# An antibody Fv against a Rhodospirillaceae nitrate reductase

## The target and its site

The target was a nitrate reductase from a Rhodospirillaceae bacterium, or possibly one domain of it. The site was largely helical, comprising residues from Asp11 to Gly25 and from Asp73 to Cys81.

Target sequence: MFSNPKKQNADHTNRVKALVRDIWGIDEGVVIMVSELKCYEDGCPELETVVVLMDEGAQPKTIKINKCLSEIDVKTISSHCPA

Starting Fv: VH: QVQLQESGPGLVKPSETLSLTCTVSGGSIDIYDARWGWIRQPPGKGLEWIGSILPTGRTNYNPSLKSRVTISVDTSKNQFSLKMNSMTAADTAVYYCARLDLYYDSGSGGRPYYRIVYWGQGTLVTVSS VL: QSALTQPPSVSGAPGQRVAISCTGSSANMGSGYVVHWYQQLPRTAPKLLIYGNSNRPSGVPDRFSGSQSGTSASLVITGLQPEDEADYFCQSSKSAGSPIVFGTGTKVTVL

Backbone model:
Amino acid sequence: MFSNPKKQNADHTNRVKALVRDIWGIDEGVVIMVSELKCYEDGCPELETVVVLMDEGAQPKTIKINKCLSEIDVKTISSHCPA
Amino acid sequence: QVQLQESGPGLVKPSETLSLTCTVSGGSIDIYDARWGWIRQPPGKGLEWIGSILPTGRTNYNPSLKSRVTISVDTSKNQFSLKMNSMTAADTAVYYCARLDLYYDSGSGGRPYYRIVYWGQGTLVTVSS
Amino acid sequence: QSALTQPPSVSGAPGQRVAISCTGSSANMGSGYVVHWYQQLPRTAPKLLIYGNSNRPSGVPDRFSGSQSGTSASLVITGLQPEDEADYFCQSSKSAGSPIVFGTGTKVTVL
């Protein structure tokens, strides 16, 4: 049975948010935003994933991952952990 | 095959600190898709989750125990440990170390969750003066 | 954090069907949560029996099945065997890294 493409992408977004919160140790009060954007730069994949961490009273942190949402796995999240 | 073995004292005096170590054999503790955890079971009672740790040192604790619990990991020794302060008779239990495996279906974008697949044999800790 | 509620005991004759309920609240079960089940034979560590609501690990007989609906989950054992006499615990989890909540446990007796 085919998955709904819109639901499948939303499932990937929720998966990436959950992995980010767990693996990067992000407090529950921090908002995690995950977007898949077209990348127009040379040498960039057609799609990239952008993770934004929004903590009250701090500057948002943006982490770019040169992979589309469906390609992001635990190893990818672990290797992109912010300092 | 992965095996977990608890070690530490079986008797702890009230108000003192419990210190347990879990030694992992048959595989590396330093893997990205597992957490290493502690669960306890008072005699004749059910299971209670204490907490878990990633090889990077990031912890999650049971909120009801968090103020007294520290879990740590030493990847060079392939070990992780539990310290629990201010022990009382109510803390008498069999203590299990465990490996929690991360599962998700990456093809469908399934929600990730942990499941406890590997358990140690358990070690009885009695709190008595 | 409150434990998930299970009946203290259930019983059945060999070959019969038994069901074990596991009930929580919206705070520890329901939408966004998965339920696991563990079997604990006497004087042994628990063993994973069902994960992700209804999946059986390799080696678990298909007479064990799980389901989840709303804030309740159920473990069903069909064709009950003497070796199924054990304690059974449910466990909920919302997402990776969330607190783990166990059920109160159910003793299954084979008559």

All structures and outcomes described here were computed, not measured. H: and L: denote the antibody's heavy and light chains, unprefixed residues belong to the target, and numbering runs sequentially along each chain.

In the starting model, Asp22 formed a salt bridge with H:Arg35 and a hydrogen bond with H:Tyr114, while H:Tyr32, H:Leu54, H:Leu102, H:Tyr104 and H:Pro112 supplied packing. Each variant was built from, and compared with, the best design so far, termed the reference.

## CDR-H1 and the flanks of CDR-H3

The H:Y32H/S106G/G107N variant was predicted to perform far worse than the reference. H:Tyr32 had packed against Val74 and Lys75, whereas H:Ser106 and H:Gly107 only grazed His12 and its surroundings. The smaller, more polar histidine may have covered Val74 poorly. The variant could not be placed confidently on the target, however, so its contacts were unknown.

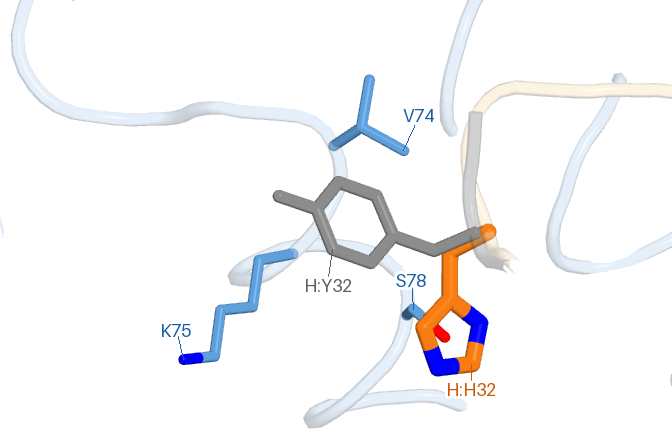
H:Y32H, overlaid on the reference pose, near Val74, Lys75 and Ser78, with the old side chain gray, the new one orange and target residues blue. Throughout, dashed lines are the polar contacts of just the one model drawn; the text follows the consensus of the predictions, so the two can differ.

Modelling suggested that H:R58S/G107F/P112D with L:A96R greatly weakened binding, and no reliable pose emerged. H:Arg58 had hydrogen-bonded to the backbone of Ile23 and Trp24, a reach that serine probably lacked. H:Pro112 had rested on Arg15, Ala18 and Leu19, a largely nonpolar surface ill suited to aspartate. Arginine might have complemented Asp22, but was much bulkier than the L:Ala96 packed there.

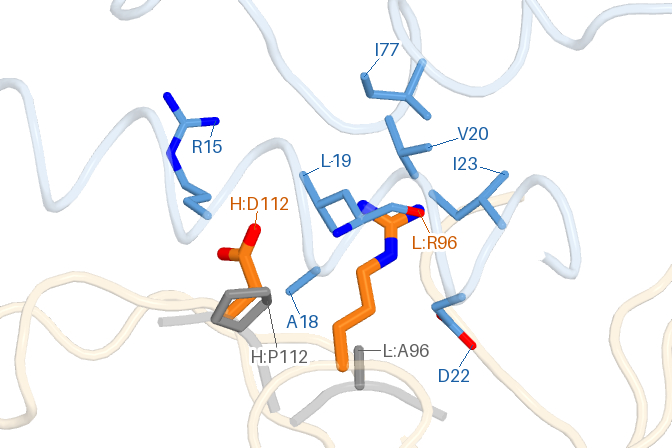
L:A96R and H:P112D, overlaid on the reference pose, near Arg15, Ala18, Leu19 and Asp22.

## Around Asp22 and the adjoining surfaces

Given H:S108K/Y114D with L:G97K, the variant was expected to fall far short of the reference. Its placement was uncertain. H:Tyr114 had both packed on and hydrogen-bonded to Asp22, so aspartate plausibly exchanged a close partner for a repelling charge. Both lysines replaced residues at the margin of the interface.

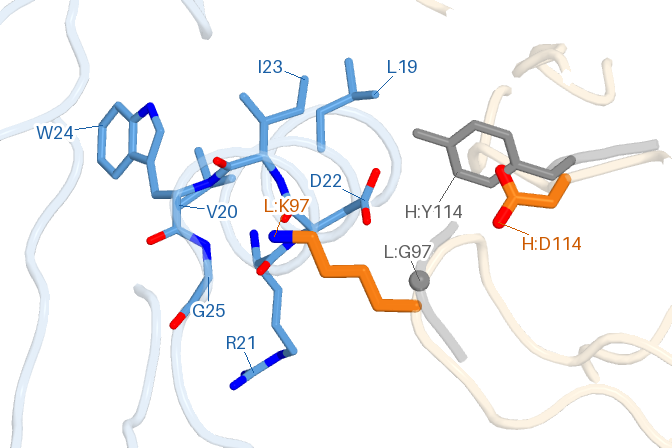
L:G97K and H:Y114D, overlaid on the reference pose, near Arg21, Asp22 and Ile23.

For H:L54I/G109Y/Y114F, predicted affinity fell sharply and the pose became unreliable. Phenylalanine retained the ring of H:Tyr114 but lacked a hydroxyl to offer Asp22. Isoleucine changed the shape of the side chain against Ile23, and tyrosine added bulk where H:Gly109 had skirted Asp11, His12 and Arg15. Any of these could have contributed.

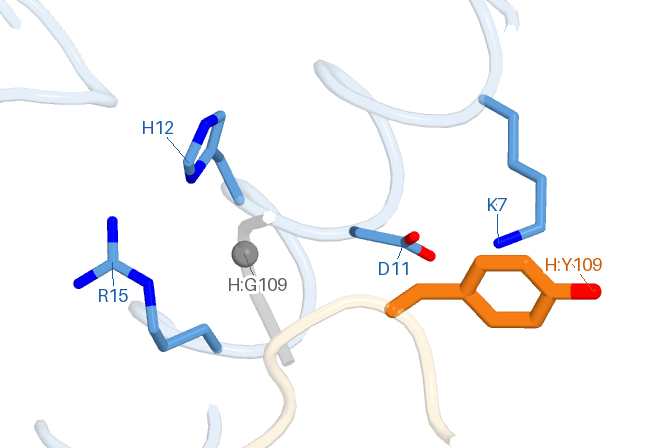
H:G109Y, overlaid on the reference pose, near Asp11, His12 and Arg15.

H:Y32W/G109A/G110A with L:G97T performed far worse than the reference in the predictions, without a dependable pose. Tryptophan may have fitted Val74 and Lys75 less well than tyrosine. The glycines had made little contact, but glycine permits backbone angles that other residues disfavor, so their replacement may have reshaped the loops.

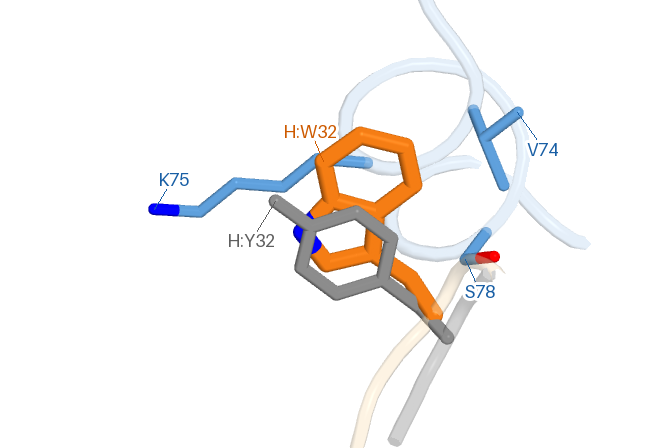
H:Y32W beside Val74, Lys75 and Ser78.

H:R35Q/R58K/S108T with L:G97N was judged likely to weaken binding greatly, and its position on the target was unresolved. Neutral glutamine could not reproduce the salt bridge from H:Arg35 to Asp22. Lysine preserved the charge of H:Arg58 but lacked its flat guanidinium group, which probably suited both packing on Trp24 and bonding to the backbone.

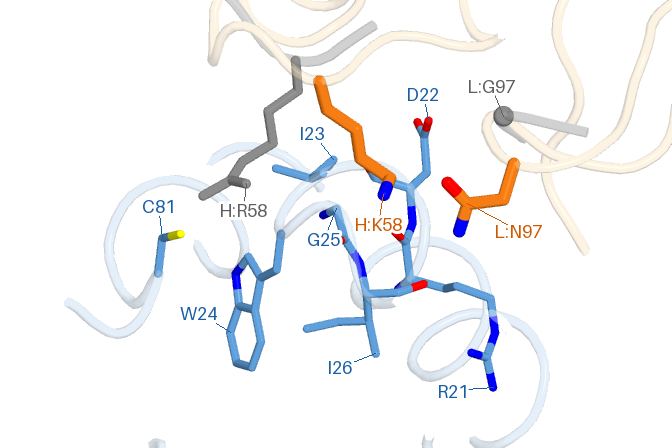
H:R58K and L:G97N, overlaid on the reference pose, near Asp22, Ile23 and Trp24.

With H:G107L/G109S/Y114F and L:G97S, binding was expected to fall well below that of the reference. No trustworthy pose was obtained. The hydroxyl of H:Tyr114 was again removed, which pointed to the value of its bond to Asp22. H:Gly109, with only fleeting contacts, was also replaced again, so the two effects could not be separated.

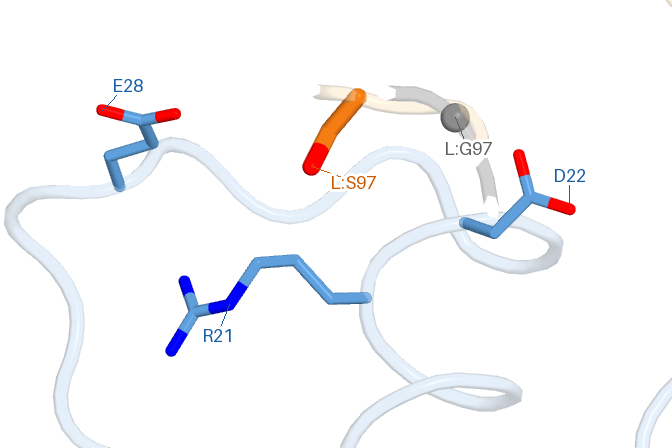
L:G97S, overlaid on the reference pose, near Arg21, Asp22 and Glu28.

Predicted affinity dropped steeply for H:L102K/G109V/Y114R, which also lacked a credible pose. Lysine introduced a charge where H:Leu102 had packed on the nonpolar Val74. Arginine could in principle have paired with Asp22, but in this combination a positive charge did not appear to make up for losing the tyrosine.

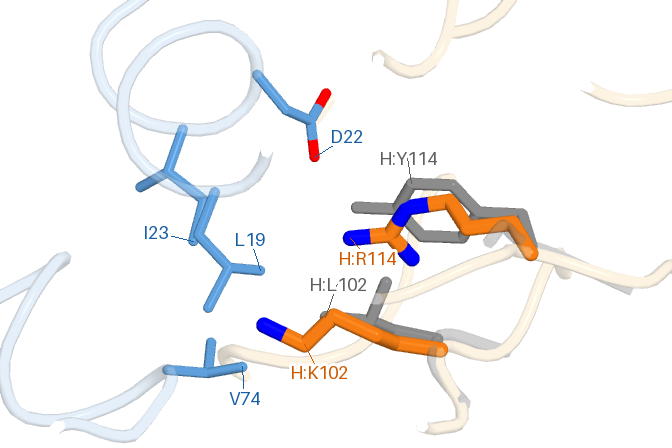
H:Y114R and H:L102K, overlaid on the reference pose, near Leu19, Asp22, Ile23 and Val74.

The variant carrying H:D33E with L:G97P/I100A was predicted to perform better than the reference, and replaced it. L:Pro97 packed on Asp22, which glycine had only brushed, and its ring may also have stiffened CDR-L3. The other substituted positions had no persistent target contact before or after, although indirect effects remained possible. Meanwhile, H:Tyr104 lost its packing on Val74, and H:Pro112 its packing on Arg15. All three substitutions were carried forward.

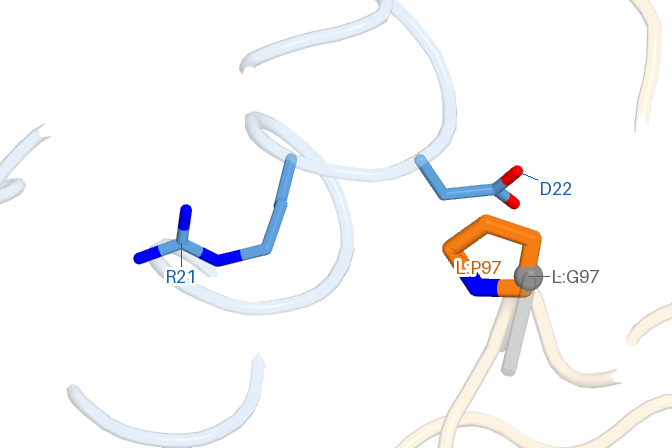
L:G97P beside Arg21 and Asp22.

## CDR-H3 and its neighboring loops

The models indicated that H:L54F/G109L/G110E with L:S95A greatly weakened binding relative to the new reference, leaving the pose undetermined. Phenylalanine may have been too large for the space H:Leu54 occupied against Ile23. Both glycines had lain near Asp11 and Asn14, where leucine could have crowded the loop. L:Ser95 had made only slight contact with Ala18.

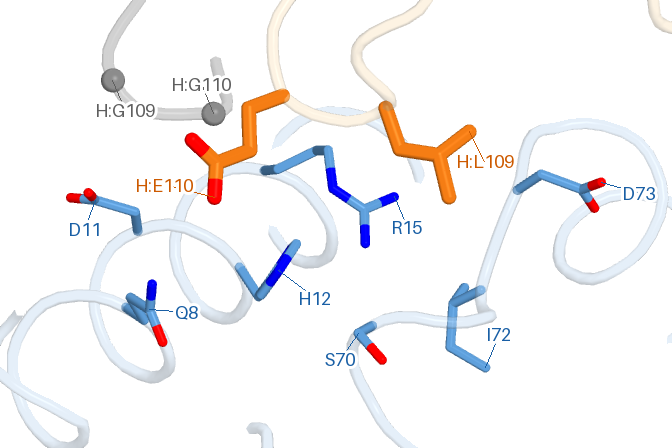
H:G110E and H:G109L near Asp11, His12 and Arg15.

Given H:Y32Q/L102Y/P112V, the variant was expected to bind far less well, and it had no well-defined placement. In the reference, H:Tyr32 covered Val74, Lys75 and Ser78, H:Leu102 met Leu19 and Val74, and H:Pro112 met Ala18 and Leu19. Removing an aromatic ring, enlarging the leucine and releasing the proline's backbone constraint probably disturbed this shared packing surface.

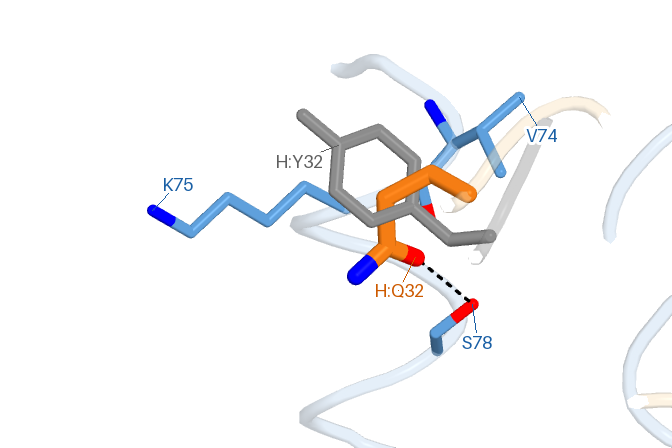
H:Y32Q beside Val74, Lys75 and Ser78.

For H:G110D/R111S with L:V35I/P97S, predicted affinity was essentially unchanged, and the reference was retained. Packing of H:Arg111 on Asn14 and of L:Pro97 on Asp22 disappeared, while L:Ala96 gained packing on Ala18. H:Asp110 only grazed Arg15, and L:Ile35, like the valine, made no lasting contact. Neither lost interaction therefore seemed indispensable, although gains and losses may have cancelled.

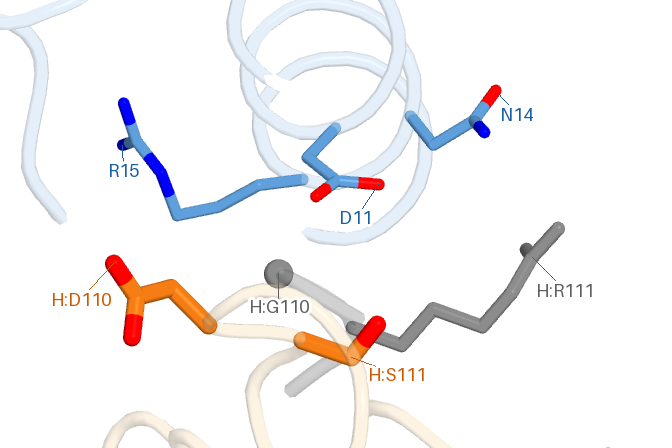
H:G110D and H:R111S near Asp11, Asn14 and Arg15.

H:T56S/N60S/G110Y with L:V35I was predicted to perform far better than the reference, and all four substitutions were carried forward. H:Tyr110 made only glancing contact with Arg15, where glycine had brushed Asp11, Asn14 and Arg15. The other substituted positions had no stable target contact before or after. H:Pro112 regained its packing on Arg15, perhaps through an adjustment of CDR-H3. These modest changes did not explain so large a gain, and no single substitution could be credited.

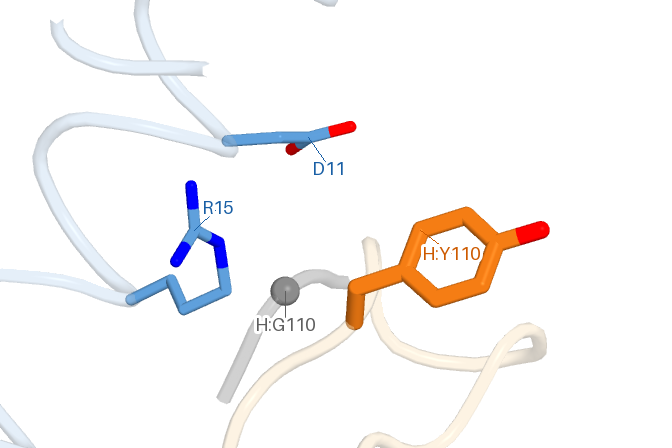
H:G110Y near Asp11 and Arg15.

The calculations suggested that H:R58S/L102F/Y104R with L:P97A severely weakened binding against this updated reference. No convincing pose was found. H:Tyr104 had packed on Arg15 and Leu19 and hydrogen-bonded to the Val74 backbone, and arginine there risked repulsion from Arg15. Serine again removed the long H:Arg58 side chain from Ile23 and Trp24, while phenylalanine added bulk near Leu19 and Val74.

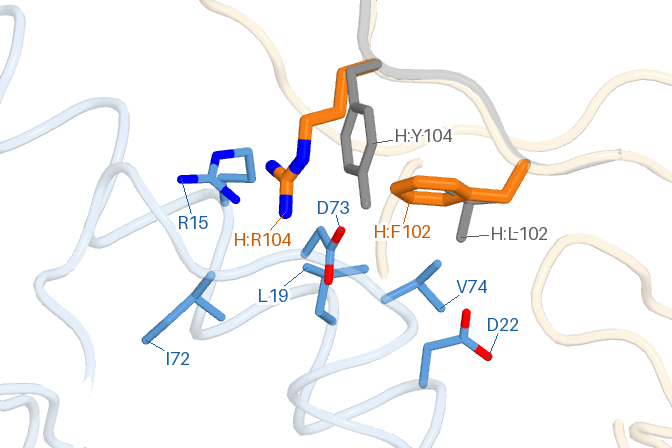
H:Y104R and H:L102F, overlaid on the reference pose, near Arg15, Leu19, Asp22 and Val74.

With H:E33V/L54K/Y110A/Y114E, the variant was expected to fall far short of the reference, and could not be positioned reliably. Glutamate replaced the tyrosine bonded to Asp22 with a like charge, and lysine brought a charge to the nonpolar Ile23. Valine shortened H:Glu33, which by then packed on Val74, and alanine removed the ring near Arg15.

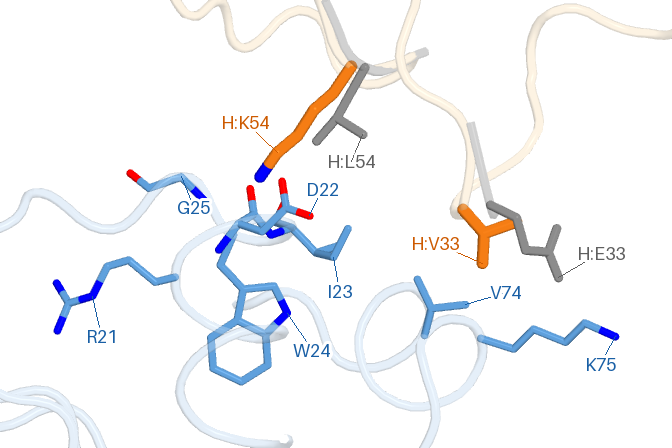
H:L54K and H:E33V, overlaid on the reference pose, near Ile23, Trp24, Val74 and Lys75.

## The interface as a whole

The best design combined H:D33E/T56S/N60S/G110Y with L:V35I/G97P/I100A. It had a confidently modelled interface and was predicted to bind far better than the starting Fv.

Final Fv: VH: QVQLQESGPGLVKPSETLSLTCTVSGGSIDIYEARWGWIRQPPGKGLEWIGSILPSGRTSYNPSLKSRVTISVDTSKNQFSLKMNSMTAADTAVYYCARLDLYYDSGSGYRPYYRIVYWGQGTLVTVSS VL: QSALTQPPSVSGAPGQRVAISCTGSSANMGSGYVIHWYQQLPRTAPKLLIYGNSNRPSGVPDRFSGSQSGTSASLVITGLQPEDEADYFCQSSKSAPSPAVFGTGTKVTVL

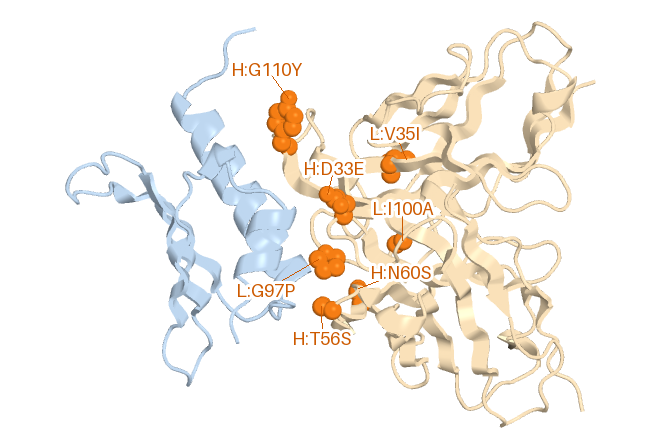
The final complex, with the target pale blue, the binder pale orange and side chains differing from the start shown as orange spheres.

The predictions favored a binder that met Asp22 with a positive charge at H:Arg35 and a hydrogen-bonding aromatic residue at H:Tyr114. They favored a long donor, H:Arg58, for the backbone of Ile23 and Trp24, and a moderately sized hydrophobe, H:Leu54, against Ile23. Tyrosines suited the packing at H:Tyr32, over Val74, Lys75 and Ser78, and at H:Tyr104, over Arg15 and Leu19. The compact H:Pro112 and H:Leu102 suited the surface around Leu19.

The changes to avoid were acidic residues facing Asp22, charges against Ile23 or Val74, and replacement of these anchors or of H:Gly109, even by similar residues. Because substitutions were always made in groups, these preferences remained inferences. The predicted gains came from keeping the anchors and varying their periphery, including proline at L:97 and tyrosine at H:110, together with positions that had made no steady contact with the target.